Interviewer: The target is a putative quinol monooxygenase from Mucilaginibacter, and the design is a 73-residue minibinder.

Target sequence: MKKTNKVTVLAEYTILPGFEKEVMEAAEIVWLETLKEPGCESYFFTTRKESPNAVFCYEVFRSQAEFDQHLSADYTQDFLEKLKGKVEGGVRKTTFVEDFEHTIN

Starting binder: SFRLEQASRAFRVAVKRRDDSPKAIRGFVAYLKRQGVTLEHIEEMAEDYRENRGSSPEELKIVDRYVRVFREQ

Predicted complex (target, then binder):
């Protein structure tokens, strides 16, 4: 029986005016590469309806090791480098979260 | 389903971006299979692309390669 040690991540940032196309195109590349990772269970890139520059990315990886591999990947590091100077506050916010459990037991 | 909708969108993006090295195609086919995409599903996605989205000969050849690798892998 496999014991699950999933890593769930919420990444948030707001794209500065004028950088929308550039950041969204870069995000598309990292999205496609991440979907191909065997350890990536979910990768959803979304924006707020009322503020389309406000990005939420919901990511689920099979394990800490596979998340670490994703983080160290060239395409991930290239994307993070491209974000510099193009988002509010200069950084994306990363929060490690748990799935809300529907099972009472 | 939600997973199939994302897979369909990702397929269209991969073809449009010409993400067609042998390694990229194998990796993407593996992704599609993990999402529960069947041969029928990818054939439908390919036909939709041919009819409604792309027209360049190169894109259409990439679509054909994806379907062929899906069958073989």
């Amino acid at each position: 029986m496999k014991k699950t040690n999933k890593v769930t991540v919420l990444a948030e940032y707001t794209i500065l005016p004028g950088f929308e196309k550039e950041v969204m195109e870069a995000a598309e590349i990292v999205w496609l590469e991440t979907l191909k990772e065997p350890g990536c269970e979910s990768y959803f890139f979304t924006t707020r309806k009322e503020s389309p520059n406000a990005v939420f990315c919901y990511e689920v990886f099979r394990s800490q090791a596979e998340f670490d591999q994703h983080l160290s990947a060239d395409y991930t590091q290239d994307f993070l480098e491209k974000l510099k100077g193009k988002v509010e506050g200069g950084v994306r916010k990363t929060t490690f979260v748990e799935d809300f459990e529907h099972t009472i037991n | 389903s939600f997973r199939l909708e994302q897979a369909s969108r990702a397929f269209r993006v991969a073809v449009k971006r010409r993400d067609d090295s042998p390694k990229a195609i194998r990796g993407f086919v593996a992704y599609l299979k993990r999402q529960g995409v069947t041969l029928e599903h990818i054939e439908e996605m390919a036909e939709d692309y041919r009819e409604n989205r792309g027209s360049s000969p190169e894109e259409l050849k990439i679509v054909d390669r994806y379907v062929r690798v899906f069958r073989e892998q």

How does the starting design sit?

Designer: All structures and binding effects here are computed, not measured. The binder's first helix lays Phe2 and Gln6 against target Phe44, Arg9 and Ala10 against target Trp31, and Val13 against target Glu28, Trp31 and Leu32. Binder Arg17 and Asp19 form salt bridges with target Glu28 and Lys36, respectively. From the second helix, Phe28 rests on target Lys36 and Tyr31 on target Leu35, while Arg34 hydrogen-bonds to the target backbone.

Interviewer: Taking that as the current lead, would the binder mutation p.Ala14Glu disrupt binding?

Designer: Yes, predicted binding is severely disrupted. Ala14, in the first helix, only grazes target Leu32, and with glutamate the binder has no reliable placement. There is probably little room for a longer, charged side chain beside that leucine.

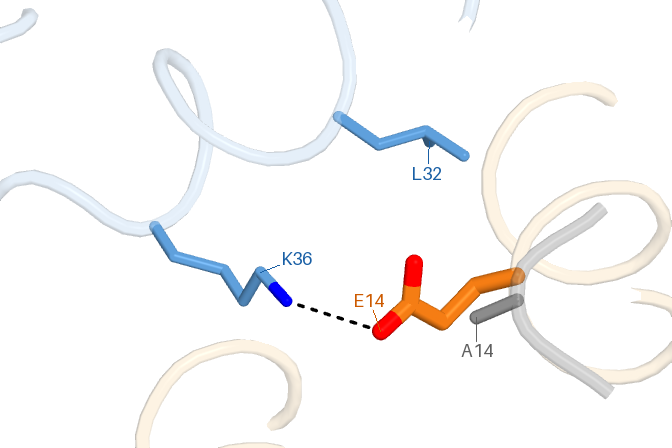
Binder mutation p.Ala14Glu near target Leu32 and Lys36, with the old side chain gray, the new one orange and target residues blue. Here and below, any dashes link polar atoms that lie close in one sampled model; the discussion ignores those that don't recur across predictions.

Interviewer: Is p.Ile42Phe bad news for binding?

Designer: No, the prediction is good news, and this variant becomes the current lead. Position 42, in the third helix, makes no lasting target contact with either side chain. Binder Asp19 and Phe28 gain contact with target Leu32, while Val13 loses it. The larger ring may adjust how the binder's helices pack, but that is an inference.

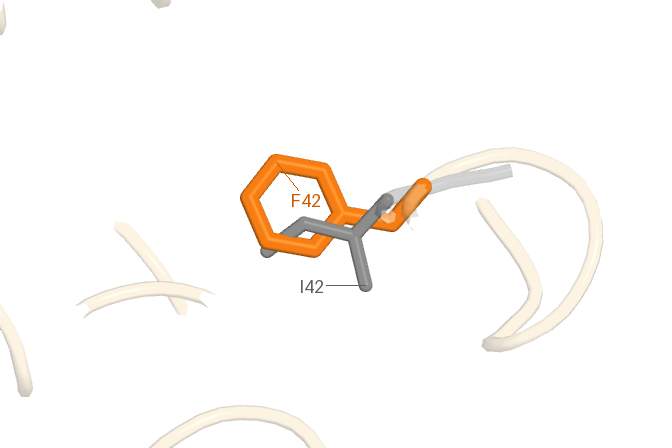
Binder mutation p.Ile42Phe, with no target residue close enough to draw.

Interviewer: Tell me if p.Phe28Glu compromises binding.

Designer: Yes, badly, according to the prediction. Binder Phe28 lies against target Leu32 and Lys36, and glutamate leaves no dependable docking arrangement. An acid could in principle pair with the lysine, but nonpolar packing seems to matter more here.

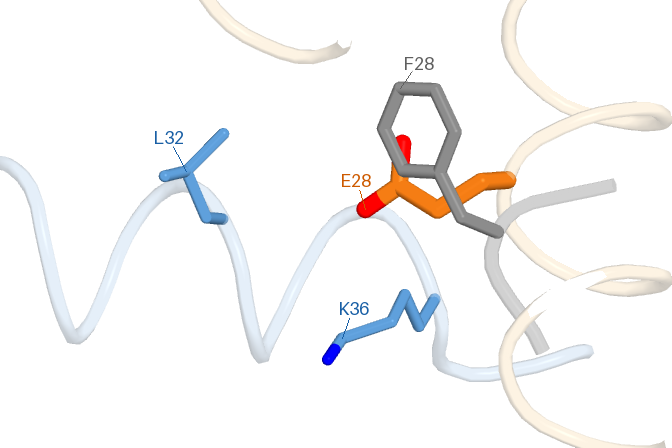
Binder mutation p.Phe28Glu beside target Leu32 and Lys36.

Interviewer: How does p.Ala14Gly/p.Tyr31Phe compare with the current lead?

Designer: It is predicted to fall far short. Gly14 hardly reaches target Leu32, which Ala14 packs against in the lead, while Phe31 keeps the tyrosine's contact with target Leu35. New hydrogen bonds reach the target backbone at Cys40 and Glu41, but packing on target Trp31 and Leu32 thins. Glycine may loosen the helix, or the missing hydroxyl may matter; the pair cannot separate these.

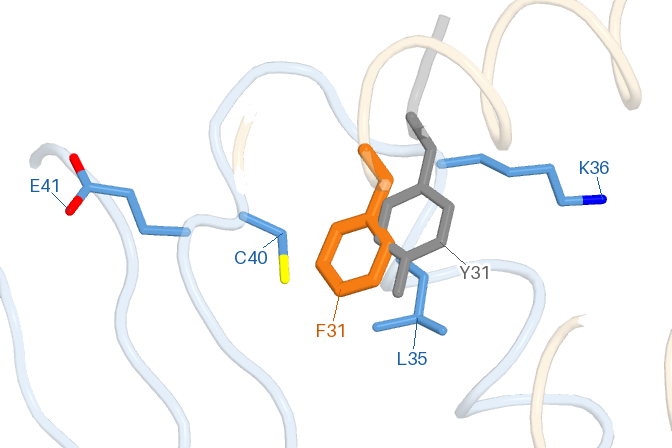
The binder's p.Tyr31Phe mutation with target Leu35, Lys36, Cys40 and Glu41.

Interviewer: How is binding affected by p.Phe28Leu?

Designer: Hardly at all in the prediction, so the lead keeps phenylalanine. Leucine retains the contact with target Lys36 and gives up target Leu32. Set beside the glutamate result, this suggests the position needs a hydrophobic side chain, though not necessarily a ring.

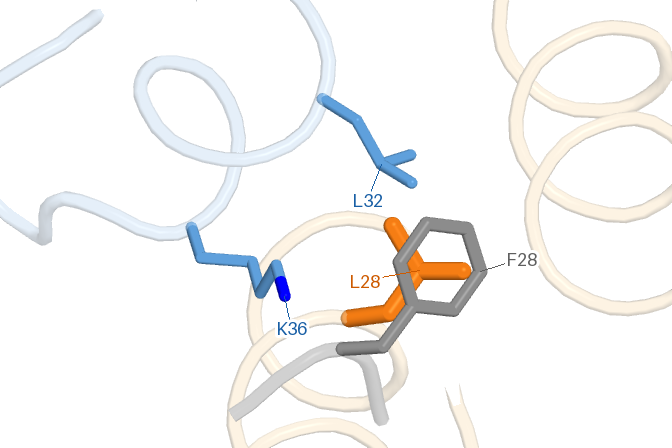
Binder mutation p.Phe28Leu beside target Leu32 and Lys36.

Interviewer: Is p.Ala10Glu expected to raise or lower affinity?

Designer: It is expected to lower it sharply. Binder Ala10 sits against target Trp31, and the variant finds no convincing position on the target. A methyl group lets the helix come close to the tryptophan ring, whereas glutamate probably crowds it and buries a charge.

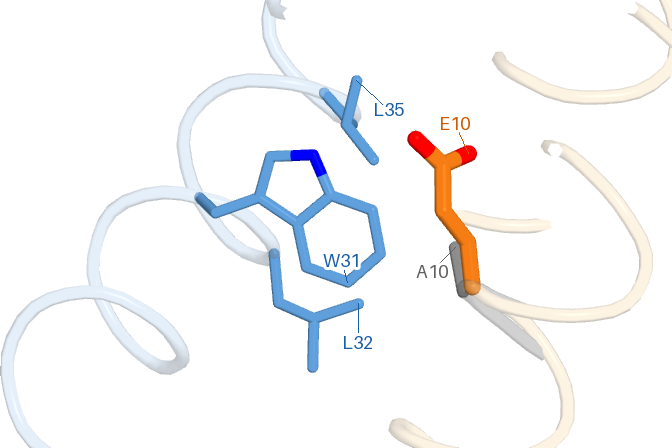
Binder mutation p.Ala10Glu, overlaid on the earlier design's pose, with target Trp31, Leu32 and Leu35.

Interviewer: Would p.Val13Arg/p.Tyr31Leu disrupt binding?

Designer: Yes, the modelled disruption is severe. In the lead, Val13 touches target Glu28 and Trp31, and Tyr31 covers target Leu35; the variant has no trustworthy pose. Arginine may suit the hydrophobic patch poorly despite the nearby acid, and leucine lacks tyrosine's reach. Either could be responsible.

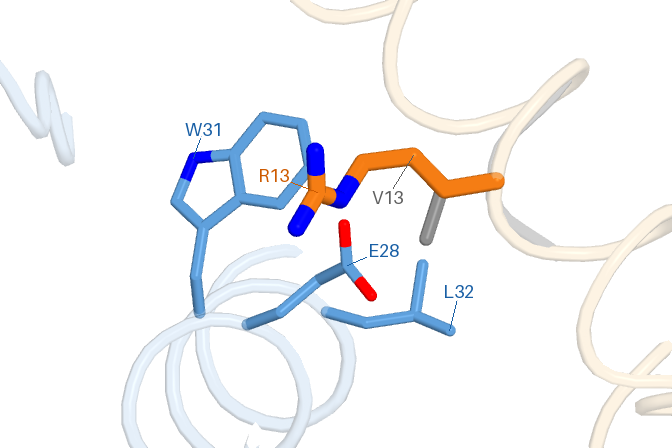
The binder's p.Val13Arg mutation, overlaid on the earlier design's pose, with target Glu28, Trp31 and Leu32.

Interviewer: Is p.Phe2Tyr/p.Asp19Gly bad news for binding?

Designer: Yes, very bad news in the prediction. Binder Phe2 normally meets target Phe44, while Asp19, in a loop, touches target Leu32 and pairs with target Lys36. The variant cannot be placed with confidence. Glycine removes an unfavorable charge near target Glu33, but also the salt bridge, and tyrosine adds a hydroxyl to a nonpolar contact. Their effects remain entangled.

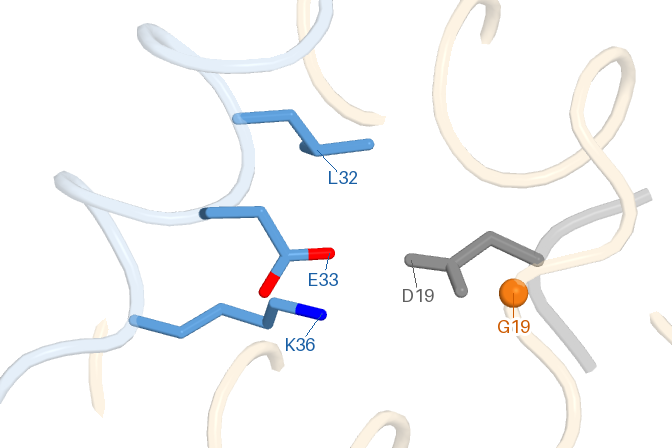
The binder's p.Asp19Gly mutation with target Leu32, Glu33 and Lys36.

Interviewer: Tell me if p.Phe2Lys/p.Asp19Leu compromises binding.

Designer: Yes, predicted binding is heavily compromised. Lys2 still touches target Phe44 and Leu19 still touches target Leu32, which gains binder Val13 as a neighbor and loses Ala14. However, the aromatic pairing and the salt bridge to target Lys36 are both gone. Either loss might explain it, so staying in contact is apparently not enough.

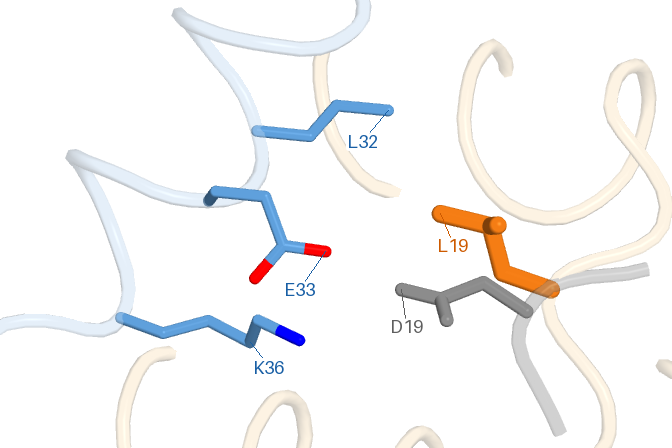
The binder's p.Asp19Leu mutation with target Leu32, Glu33 and Lys36.

Interviewer: How does p.Gln6His measure up against the current lead?

Designer: It probably matches the lead, which keeps glutamine. Binder Gln6 packs against target Trp31, Leu35 and Phe44 and hydrogen-bonds to the backbone of target Tyr43. Histidine keeps Trp31 and Phe44 and bonds to the target's Phe45 backbone instead. Elsewhere, new backbone bonds accompany lost packing by binder Asp19 and Phe28. Both side chains seem able to serve the target's strand.

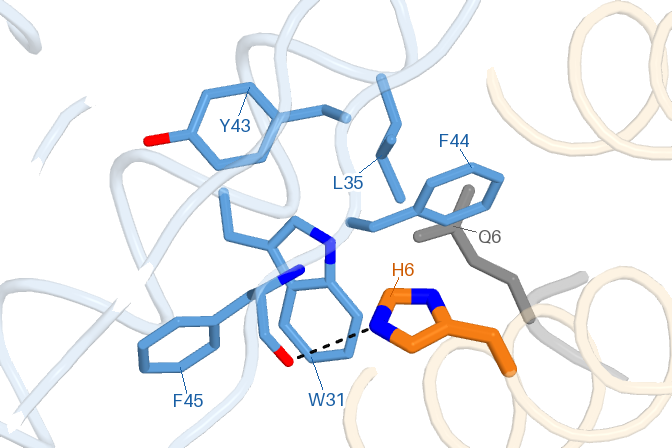
Binder mutation p.Gln6His with target Trp31, Leu35, Tyr43, Phe44 and Phe45.

Interviewer: What does p.Tyr31Lys do to binding?

Designer: It has a strongly negative predicted effect. Binder Tyr31 presents a broad ring to target Leu35, and with lysine no credible complex emerges. A flexible, charged chain is probably a poor cover for that leucine.

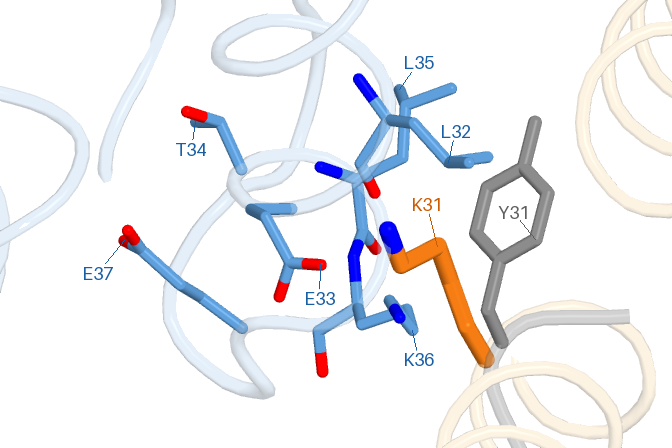
Binder mutation p.Tyr31Lys, overlaid on the earlier design's pose, with the target stretch from Leu32 to Glu37.

Interviewer: Is p.Arg9Glu/p.Ala14Ser expected to enhance or reduce affinity?

Designer: It is expected to reduce it greatly. The lead has Arg9 on target Trp31 and Ala14 on target Leu32, whereas the variant's placement is unresolved. Arginine can lie favorably across an aromatic ring in a way glutamate cannot, and serine puts a polar group beside leucine. Both are plausible causes.

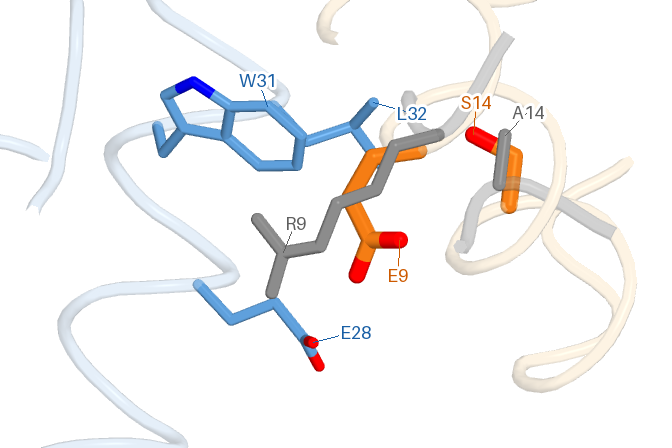
Binder mutations p.Arg9Glu/p.Ala14Ser, overlaid on the earlier design's pose, with target Glu28, Trp31 and Leu32.

Interviewer: Would p.Val13Leu disrupt binding?

Designer: No, it enhances predicted binding and joins Phe42 in the current lead. Leucine keeps valine's contacts with target Glu28 and Trp31 and also reaches target Leu32, probably filling that patch better. Binder Phe2 gains target Thr46, Tyr31 gains target Ser42, and Gln6 bonds to the target's Phe45 backbone. Meanwhile, binder Gln6 leaves target Trp31 and binder Phe28 leaves target Lys36.

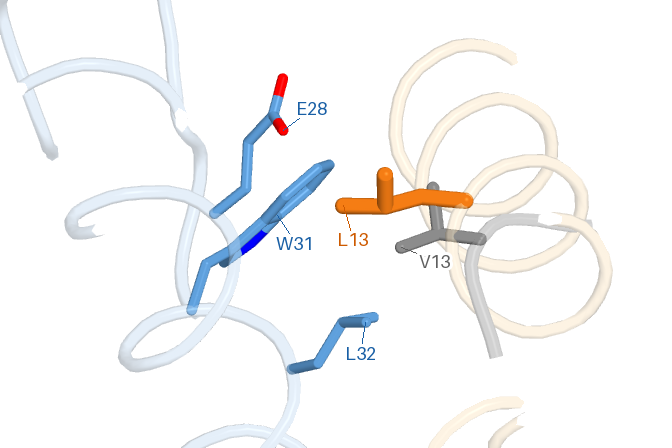
Binder mutation p.Val13Leu with target Glu28, Trp31 and Leu32.

Interviewer: Is p.Leu13Gln bad news for binding?

Designer: Yes, the predicted setback is large. Glutamine touches only target Glu28, abandoning Trp31 and Leu32. Binder Ala14 also loses target Leu32, and Tyr31 loses both target Ser42 and a hydrogen bond to the target's Tyr43 backbone. Since glutamine is roughly leucine's size, polarity is the likely problem.

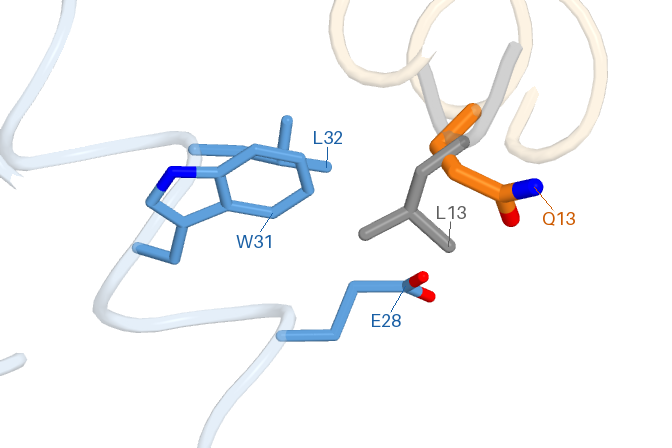
Binder mutation p.Leu13Gln with target Glu28, Trp31 and Leu32.

Interviewer: Tell me if p.Phe2Met compromises binding.

Designer: Yes, predicted binding is weaker. Methionine holds on to target Phe44 but misses target Thr46. Binder Gln6 loses its bond to the target's Phe45 backbone, and Ala14 and Tyr31 lose some packing. A flexible hydrophobic chain seems only a partial substitute for the flat ring.

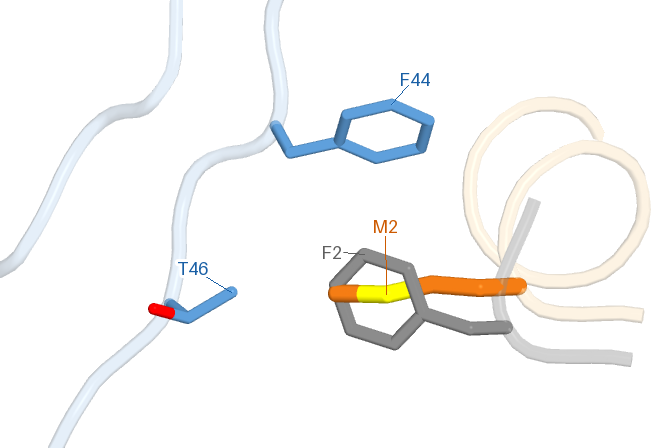
Binder mutation p.Phe2Met with target Phe44 and Thr46.

Interviewer: How does p.Arg34Met compare with the current lead?

Designer: It is predicted to perform far worse. Binder Arg34, in the second helix, hydrogen-bonds to the target backbone at Leu35, Glu37 and Cys40 and rests on target Pro38. Methionine merely touches target Glu41. It has no side-chain donors for backbone carbonyls, so this anchor on the target's loop is probably lost.

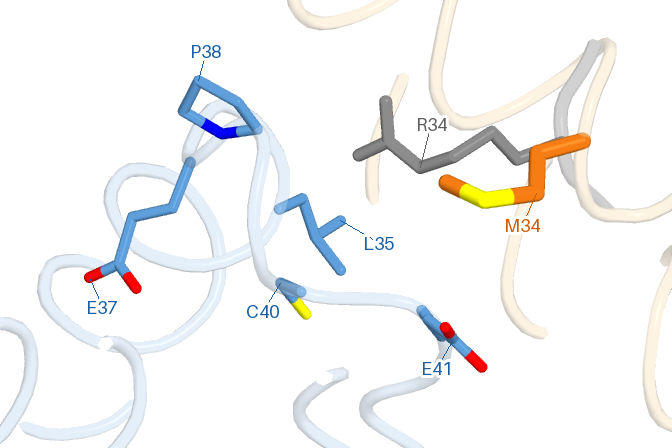
Binder mutation p.Arg34Met with target Leu35, Glu37, Pro38, Cys40 and Glu41.

Interviewer: How is binding affected by p.Phe2Asn?

Designer: Very negatively, in the prediction. Where phenylalanine spans target Phe44 and Thr46, asparagine just brushes Phe44. Binder Tyr31 and Gln35 also lose their hold on target Ser42. The larger drop than with methionine suggests that this spot rewards nonpolar bulk.

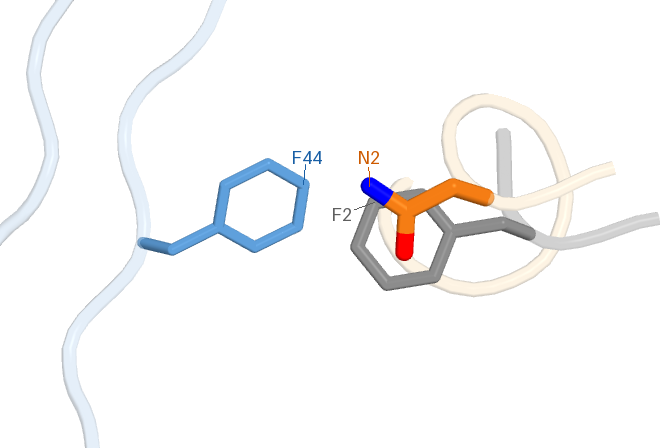
Binder mutation p.Phe2Asn beside target Phe44, with the old binder overlaid on the new pose.

Interviewer: Is p.Phe28Leu/p.Ser55Ala expected to raise or lower affinity?

Designer: It is expected to raise it, and both mutations enter the current lead. Binder Phe28 by now touches only target Leu35, whereas leucine reaches both Leu32 and Leu35. Position 55, in a loop, has no stable target contact before or after. Leucine alone was neutral in an earlier lead, so the gain could reflect its new surroundings, the alanine, or both.

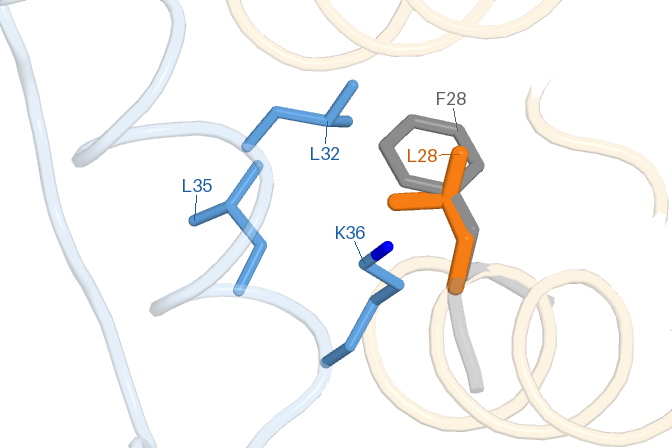
The binder's p.Phe28Leu mutation with target Leu32, Leu35 and Lys36.

Interviewer: Would p.Gly27Ala disrupt binding?

Designer: No, predicted binding looks undisturbed, and the lead keeps glycine. Binder Gly27, in the second helix, skims target Leu35 and Lys36, while alanine packs against Lys36. The methyl group seems to fit without adding much.

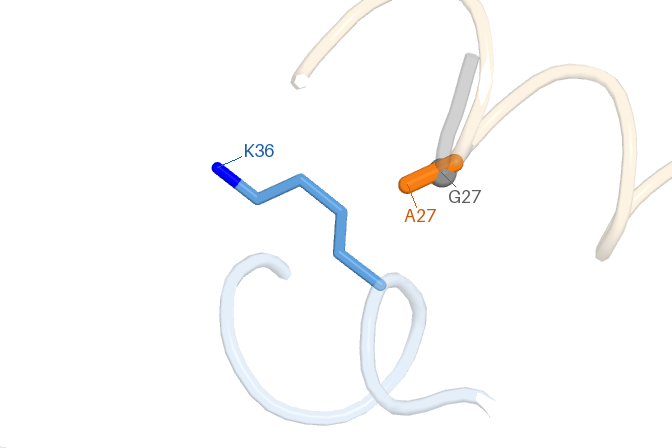
Binder mutation p.Gly27Ala beside target Lys36.

Interviewer: Which design comes out best overall?

Designer: The one carrying p.Val13Leu/p.Phe28Leu/p.Ile42Phe/p.Ser55Ala. It is predicted to bind far better than the start, with a confidently modelled interface.

Final binder: SFRLEQASRAFRLAVKRRDDSPKAIRGLVAYLKRQGVTLEHFEEMAEDYRENRGASPEELKIVDRYVRVFREQ

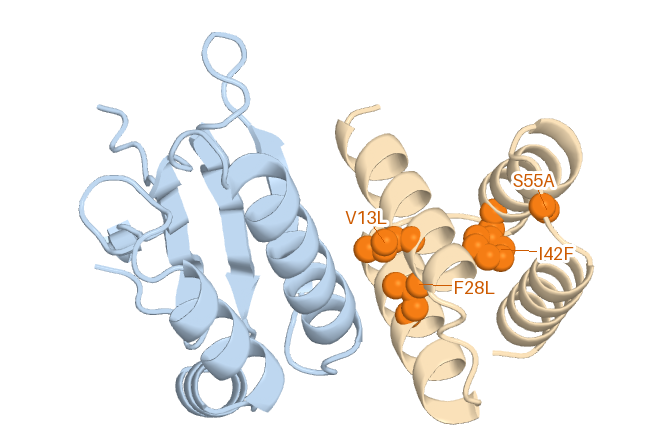
The whole final complex, with the target pale blue, the binder pale orange and side chains that differ from the start as orange spheres.

Interviewer: What does this target want from a binder?

Designer: The predictions favor close, nonpolar cover for the target's Trp31, Leu32 and Leu35. On the binder, that means leucine at 13, leucine or phenylalanine at 28, tyrosine at 31 and small alanines at 10 and 14. Phenylalanine is the preferred residue at binder position 2, against target Phe44 and Thr46.

Around that packing, they favor hydrogen bonds to the target backbone: Arg34 for the loop, and glutamine or histidine at 6 for the strand, which binder Tyr31 and Gln35 also engage. Binder Arg9 on target Trp31 and Asp19 opposite target Lys36 look worth keeping, though neither was changed alone. Away from the interface, Phe42 appears to help indirectly, while Ala55's contribution is unresolved.

The predictions argue against charge at binder positions 10, 14, 28 and 31, against polar replacements at 2 and 13, and against trading Arg34 for a side chain that cannot donate hydrogen bonds.